Shaping an antibody against a bacterial HIRAN domain

Our target was a HIRAN domain-containing protein from bacteria, and our binder was an antibody Fv with a heavy chain (HC) and a light chain (LC).

Target sequence: MPSRKKVILQESPLAGFQYHRGPAIWPFLQLGETLHLKREPSNPHDRYAIAVWFKNEHLGYIPKRENRTLARLLDQGERLEATIIRLLDDDNPWRRIRFQVTWIGERTSEWVS

Starting binder: VH: QVQLQHSGGGLEQPGGSLRISCAASGFSISNYAMSWVRQAPGKGLQWVSTILDNDGNTHYADSVRGRFTVSRDTSKNMVYLQMNSLRVEDTALYYCVKPGRGSDFWGQGTLVTVSS VL: DIQMTQSPATLSVSPGETVTLSCRASQSIGQGLAWYRHKAGQAPMILVSGASSLASGAPARFSGSGYGTEFTLTITSLQSEDFAVYYCLQVYNVRVTFGQGTKVEVK

The predicted pose of the binder on its target:
């Protein structure tokens, strides 16, 4: 059977933690939980913006300096999975959450068509 | 530096009311969860309430629901607990807490005594 | 609400001993568990979060483990400040609940 290719694309800190819902739900986050990546192509400050969500709570963004490739993949309809890999109480909000972004590839056409 | 300063404790009669306060410094309480935890004499720690935002996202232990109201004033960086219909079993040391995952912050506590 | 049950209720031990405290949740809480040490006259001190992550400022002699419903806190080489009451706390949901506590006292 065809398998889906999985490629780790990057590990990222969360941008803007202190300005969104992260501080309110901080105690309830767990390692290994899935984060949802939502494109914001109409964002007036960054056309490559990708919002990071946990369930219905907006946590922040993929950092602007490392979001371009991910944004293009999402715009092309590719599947990306995000998973929390580090949670640390730190005075610097940038160091509190790290997550891993993994690309989930397509099945090979020779198996499906 | 994060600090939580309590005020407003004291003695009250059963059925009475009292408001206790927690002044936060070193961070803005906007968007942060803030909690009240209490310890009655000779008893363990008991969660009392949590406020997650100004839009009514408040939660209470069953033993205080309907009698206690948690609120905050973000312009003054203050958290409040309004305690109505007080009972003798509400006698406790009340802590204001900024929850964390390995670096939470607790106030020193304020004593509330309910007796006739 | 999720009930947290600690055992033993009281433990009498000597300085330098290694002890293990237990905490059971009434339903799975994943790794959403914290451990606290509470000495009389002081605010509680967080020791472990996320079931197994040592808190900032907590001594290395503390370690936690567990997932789901069964959790333990291990204290190696007990020090004088470790004779206190220990609480587990579930933080799986917003209606957080403490266990009833384990008192660790000098023999």

The site lay around the target's helical stretch from R21 to F28, the loop that follows it, and nearby residues including F54, K55, E57, L87 and D89. Numbering runs sequentially along each chain, and residues without an HC or LC label belong to the target. Every structure here was computed, and the effect of each mutation was inferred from those predictions, with nothing measured.

We began with LC Q31D, in CDR-L1, and predicted binding deteriorated versus the starting design. Neither antibody could be placed reliably on the target, so there were no contacts to explain the difference. We kept the starting sequence.

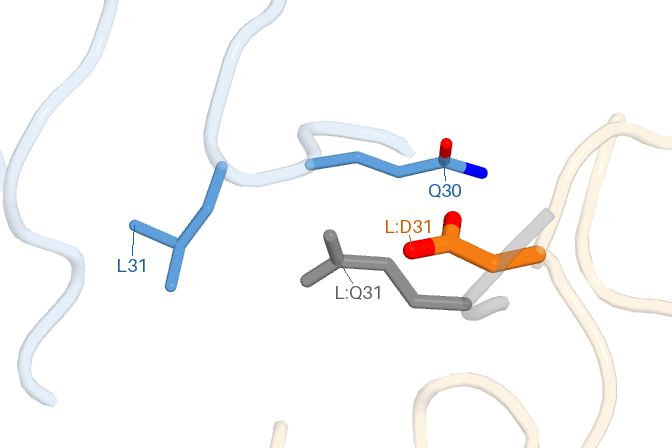
LC Q31D near Q30 and L31, with the old side chain in gray, the new one in orange and target residues in blue. Dashes in these pictures mark polar contacts in a single prediction; the text follows the consensus of the predictions, so the two can differ.

With HC R101E in CDR-H3 and LC G32N in CDR-L1 installed, the antibody was predicted to be an inferior binder. One mutation reversed a charge and the other gave a glycine a side chain, but the placement remained uncertain and neither could be singled out. Both were dropped.

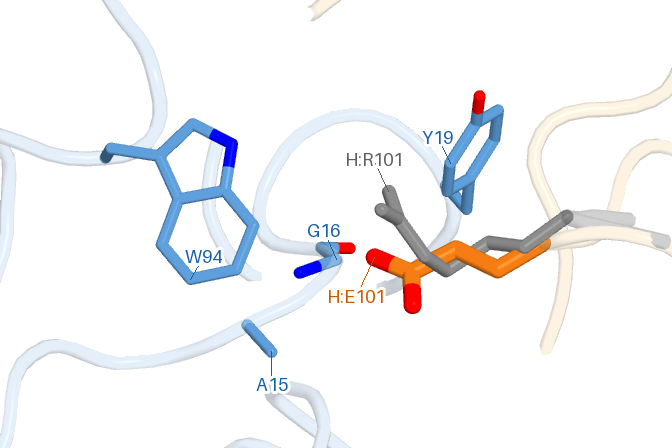
HC R101E with A15, G16, Y19 and W94, the old binder laid onto the new pose.

Next the binder was altered by LC I29K, and its modelled grip loosened. Again there was no dependable binding mode to inspect. This CDR-L1 position often points inward to support the loop, which might disfavor a charged lysine. The isoleucine stayed.

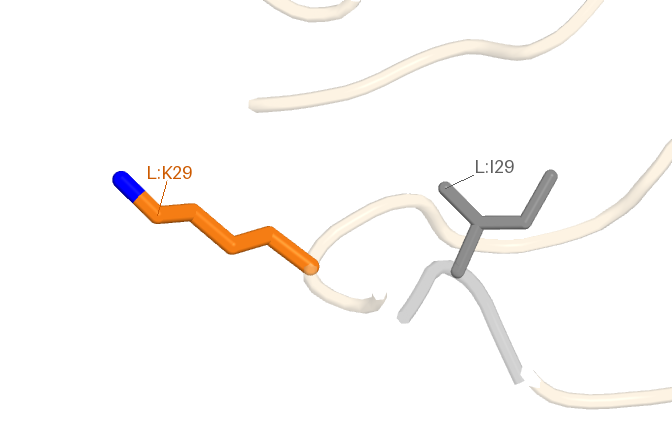
LC I29K, the old binder laid onto the new pose, with no target residue close enough to draw.

Then came LC V94F, in CDR-L3, and predicted binding improved greatly. Where the valine version had no settled position, the antibody now docked with its phenylalanine against I25, F28 and F54. These form a hydrophobic patch, and an aromatic ring could plausibly reach and cover it where a short valine could not. This became the best design so far.

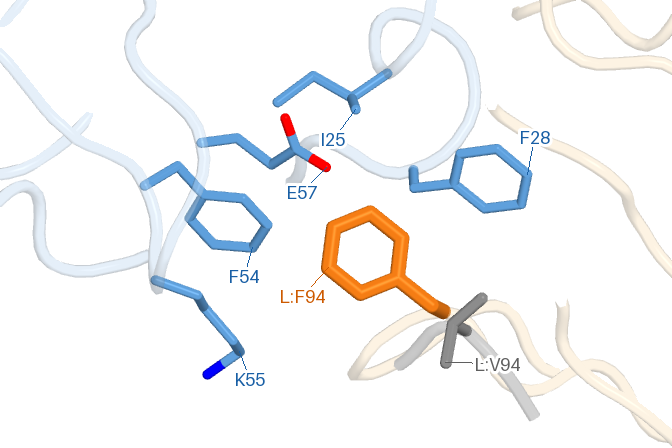
LC V94F with I25, F28, F54, K55 and E57, the old binder laid onto the new pose.

With HC A33V in CDR-H1 and HC L52S in CDR-H2, the design was expected to be a far inferior binder. Both original residues had rested against F28, and HC L52 had also made a backbone hydrogen bond with R21. Afterward the docking became unreliable. Valine may have crowded F28, or serine may have removed its nonpolar cover; this step could not tell us which. We kept neither.

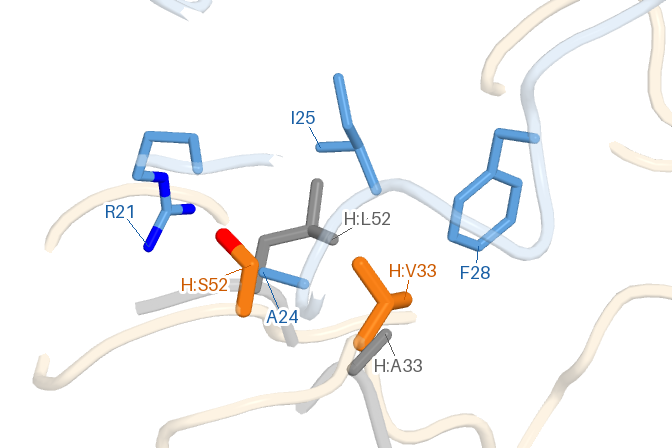
HC L52S and HC A33V with R21, A24, I25 and F28, the variant laid onto the earlier design's pose.

The next step introduced LC Y92K in CDR-L3, and the computed grip tightened. Tyrosine had only grazed Q30, and lysine did the same, so the contacts did not explain the gain. A flexible, charged side chain might suit this polar edge near E33, although no salt bridge appeared here. The lysine was carried forward.

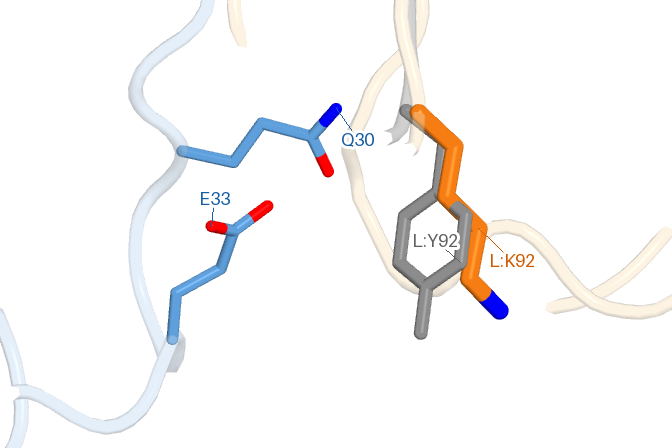
LC Y92K near Q30 and E33.

We then paired HC N31T in CDR-H1 with HC G100D in CDR-H3, and predicted binding deteriorated sharply versus the best design so far. The threonine kept the asparagine's main-chain hydrogen bond with A24 and added contact with P23. Where glycine had brushed P27, aspartate hydrogen-bonded to W26 but sat near the equally negative D89.

Elsewhere, LC K92 gained a salt bridge with E33 and LC Q31 a backbone hydrogen bond with Q30. However, HC A33 and LC V91 came away from F28, and LC F94 from F54. The new polar contacts apparently could not pay for the lost hydrophobic ones, and the pair was set aside.

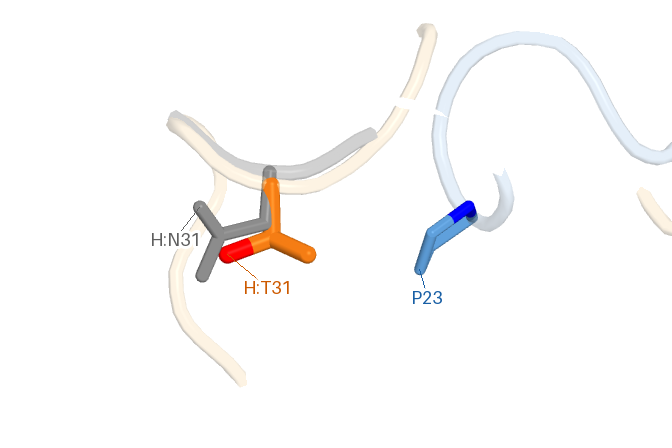
HC N31T beside P23.

With HC L52I in CDR-H2 and LC V91L in CDR-L3, the prediction was for a much inferior binder. The whole pose shifted. The isoleucine lay against A24, without the leucine's backbone hydrogen bond to R21, while LC position 91 still met F28. HC R101 picked up contacts with P27 and D89, but HC A33 lost F28 and HC N57 lost its hydrogen bond to E57. Even conservative swaps seemed able to unseat the interface when combined, and we discarded them.

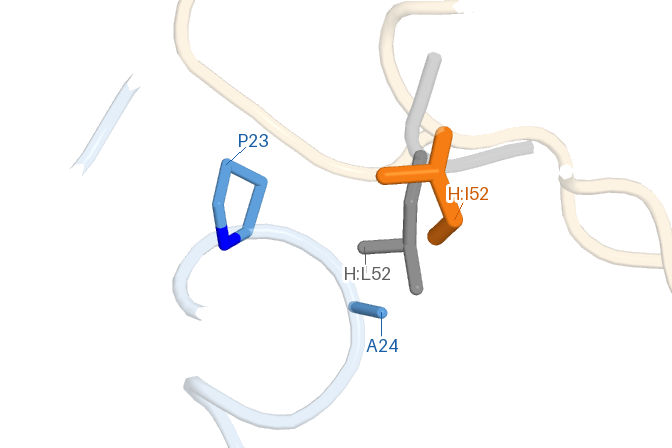
HC L52I with P23 and A24, the old binder laid onto the new pose.

HC G100D was then made alone, and the modelled grip loosened greatly. Once more, the glycine's light touch on P27 gave way to a hydrogen bond with W26 and a like-charge approach to D89. HC A33 lost F28, HC R101 lost L87, and LC F94 lost F54. The aspartate was therefore sufficient for a large loss, probably through repulsion, added bulk or both. Glycine was retained.

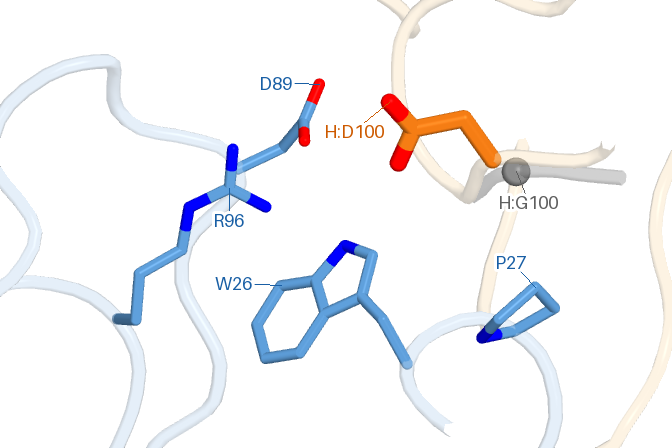
HC G100D with W26, P27, D89 and R96.

Next we combined HC N31T with LC Q31S, and predicted binding improved. The threonine again preserved the main-chain bond with A24 and leaned on P23, whose nonpolar ring would suit its methyl group. On the other chain, glutamine had skimmed L31, and serine skimmed both Q30 and L31. The added proline contact was a plausible explanation, but the mutations were not separated. Both entered the best design so far.

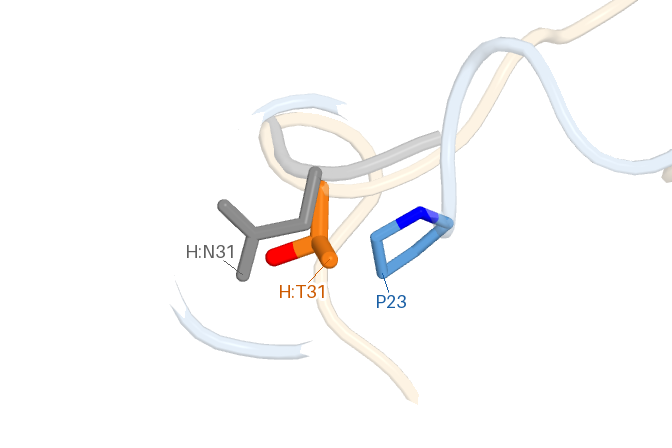
HC N31T next to P23.

With LC F94V installed, the antibody was predicted to be a far inferior binder. The ring's contacts with I25, F28 and F54 went, and with them any reliable docking. The mutations accepted in the meantime could not stand in for it, which supported the view that this aromatic residue anchored the interface. We kept the phenylalanine.

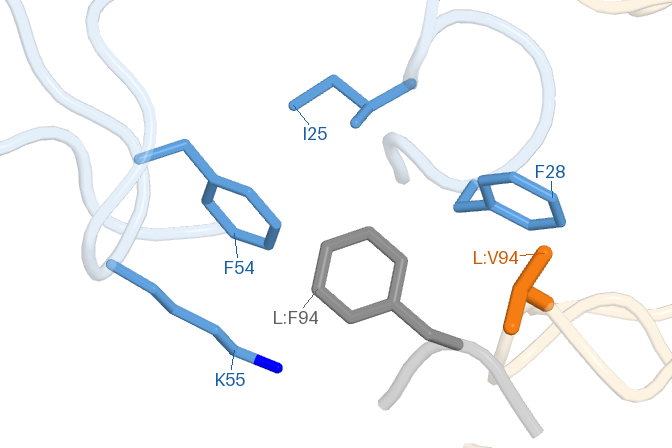
LC F94V with I25, F28, F54 and K55.

The binder was next altered by HC L52I, LC G30S and LC S31D together, and its computed grip tightened. This time the isoleucine held on to the backbone hydrogen bond with R21 and added contact with I25. In CDR-L1, position 30 had made no lasting contact and position 31 only glancing ones. Now both serine and aspartate hydrogen-bonded to the backbone of L31, and the aspartate also lay against that residue. HC S30 gained a backbone hydrogen bond with R21, and LC K92 settled against Q30.

Short polar side chains seemed well matched to the target's exposed loop backbone, though credit belonged to the group, and all three were carried forward. Aspartate at LC position 31 had fared poorly in the undocked starting design, so its value apparently depended on its surroundings.

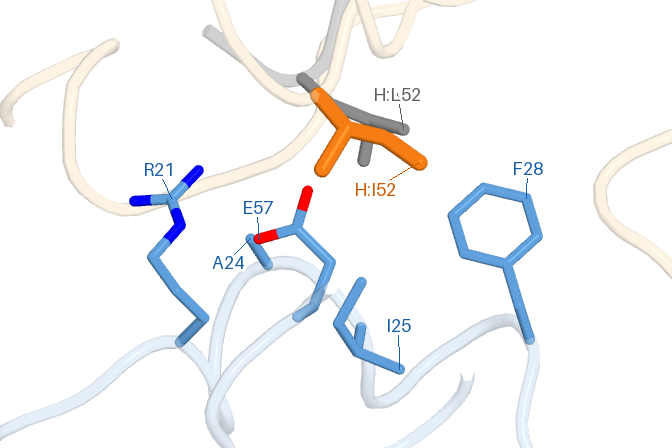
HC L52I with R21, A24, I25, F28 and E57.

We then made LC V91L by itself, and predicted binding deteriorated. Valine and leucine both rested on F28, so the longer side chain found no new partner, and the contacts gave no clear cause. Since both leucine variants had fared worse, the space beside F28 probably suited the more compact valine, which stayed.

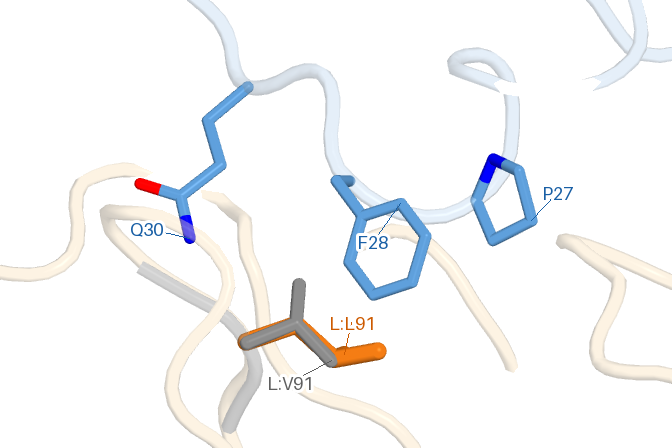
LC V91L with P27, F28 and Q30.

With HC P99L in CDR-H3 and LC V96L in CDR-L3, the design was expected to be an inferior binder. The HC leucine kept the proline's contact with P27 and reached F28, while the LC leucine pressed on F28 where valine had only brushed it. HC I52 also met F28, and HC R101 bonded to the backbone of W26, but HC G102 lost its backbone hydrogen bond with D89. Crowding around F28, or loss of the proline's rigidity, may have outweighed the extra contact. Neither mutation was kept.

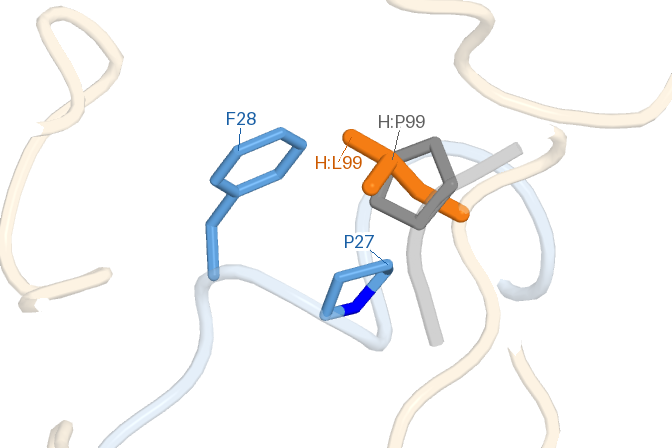
HC P99L with P27 and F28.

The mutation HC T58I, in CDR-H2, left the modelled grip about as it was. Neither threonine nor isoleucine made lasting contact with the target, so the added hydrophobic surface presumably had nothing to bury against. We stayed with threonine.

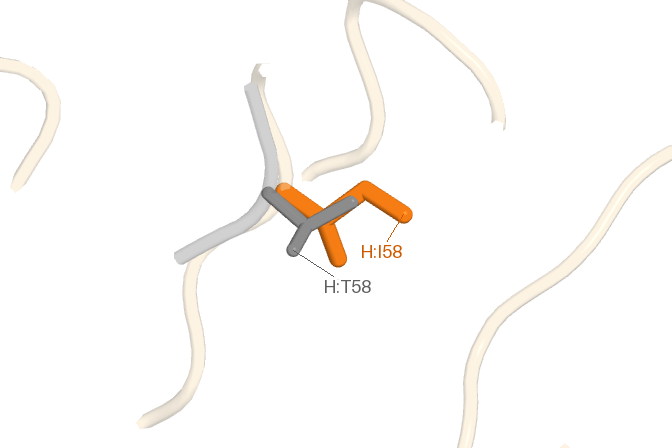
HC T58I, with no target residue close enough to draw.

With HC S103K, in CDR-H3, predicted binding held roughly steady versus the best design so far. Serine had just reached D89, so one might have expected lysine to form a salt bridge. Instead it made no persistent contact, and HC I52 lost its contact with I25. An opposite charge nearby was evidently not enough, and serine remained.

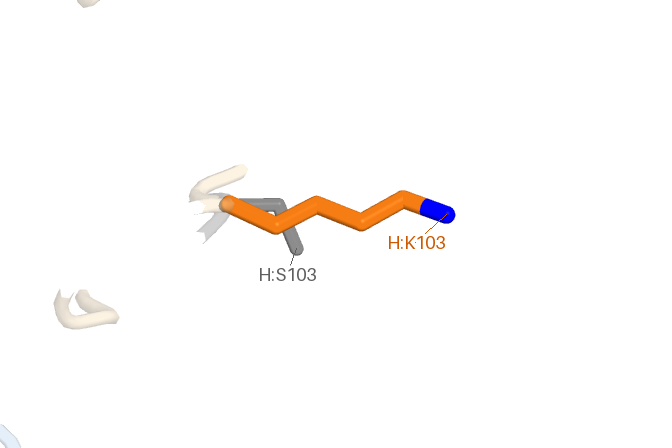
HC S103K, with no target residue near enough to be shown.

With LC G32K installed in CDR-L1, the antibody was predicted to be a far inferior binder. Glycine had lightly touched Q30, whereas the lysine variant had no dependable position on the target. A long side chain may have had no room against the target's loop. We kept the glycine.

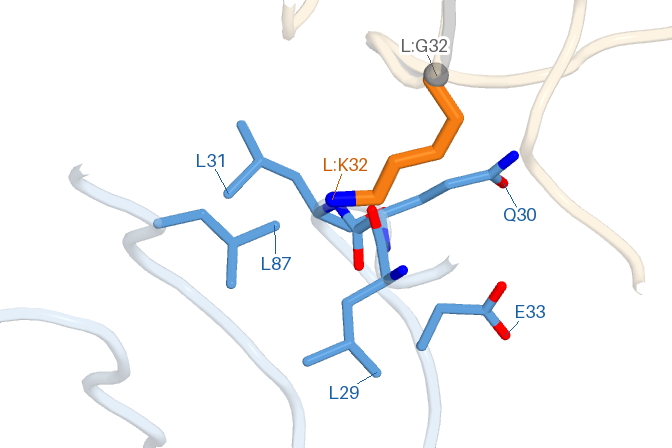
LC G32K with L29, Q30, L31, E33 and L87, the variant laid onto the earlier design's pose.

The same position was then altered by LC G32H, and the computed grip loosened greatly. The glycine's slight contact with Q30 again gave way to uncertain docking. Lysine and histidine differ in shape and charge, and asparagine had been part of an unfavorable pair earlier, so the likeliest need was for glycine's small size or backbone freedom. Histidine was dropped.

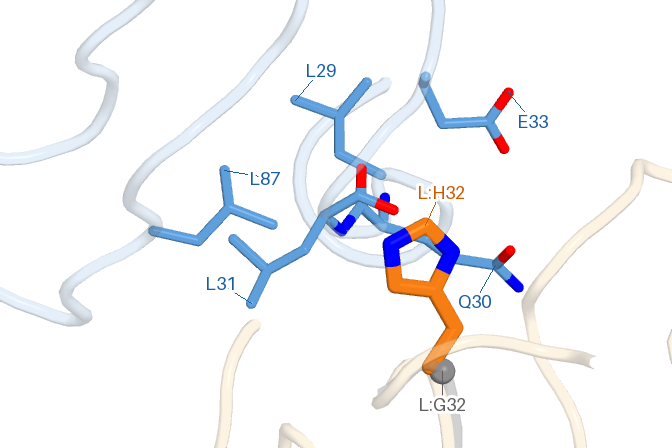
LC G32H with L29, Q30, L31, E33 and L87, the variant laid onto the earlier design's pose.

The best design overall differed from the start by HC N31T and L52I, and LC G30S, Q31D, Y92K and V94F. It had a confidently modelled interface and was predicted to bind far better than the starting antibody.

Final binder: VH: QVQLQHSGGGLEQPGGSLRISCAASGFSISTYAMSWVRQAPGKGLQWVSTIIDNDGNTHYADSVRGRFTVSRDTSKNMVYLQMNSLRVEDTALYYCVKPGRGSDFWGQGTLVTVSS VL: DIQMTQSPATLSVSPGETVTLSCRASQSISDGLAWYRHKAGQAPMILVSGASSLASGAPARFSGSGYGTEFTLTITSLQSEDFAVYYCLQVKNFRVTFGQGTKVEVK

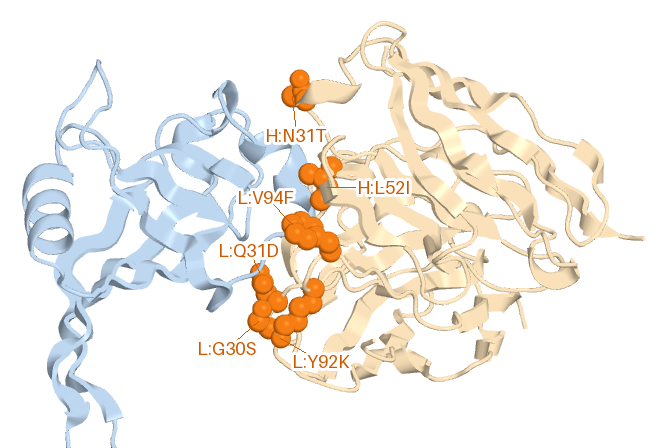
The whole final complex, with the target in pale blue, the binder in pale orange and side chains that differ from the start as orange spheres.

So what did this target want? Above all, the predictions favored an aromatic ring at LC 94, lying against I25, F28, F54 and K55. Around it they favored compact nonpolar residues, with HC A33 and LC V91 on F28, HC P99 on P27, and HC I52 on I25. HC R101 lay along W26, P27 and L87 and hydrogen-bonded to the backbone of L29.

At the rim, the favored design used short polar side chains: HC T31 at P23 and A24, LC S30 and D31 at the backbone of L31, HC N57 at E57, and LC N93 at K55. Lysine was preferred to tyrosine at LC 92, beside Q30. Several of these were never tested alone, and the like-charge pairings of HC D53 with E57 and HC R72 with R21 remained unexplored.

The predictions argued against shrinking LC F94 to valine, adding bulk around F28, placing an acid at HC 100 near D89, or giving LC G32 a sizeable side chain. They favored keeping the hydrophobic center seated, and adding polar contacts only where those left it undisturbed.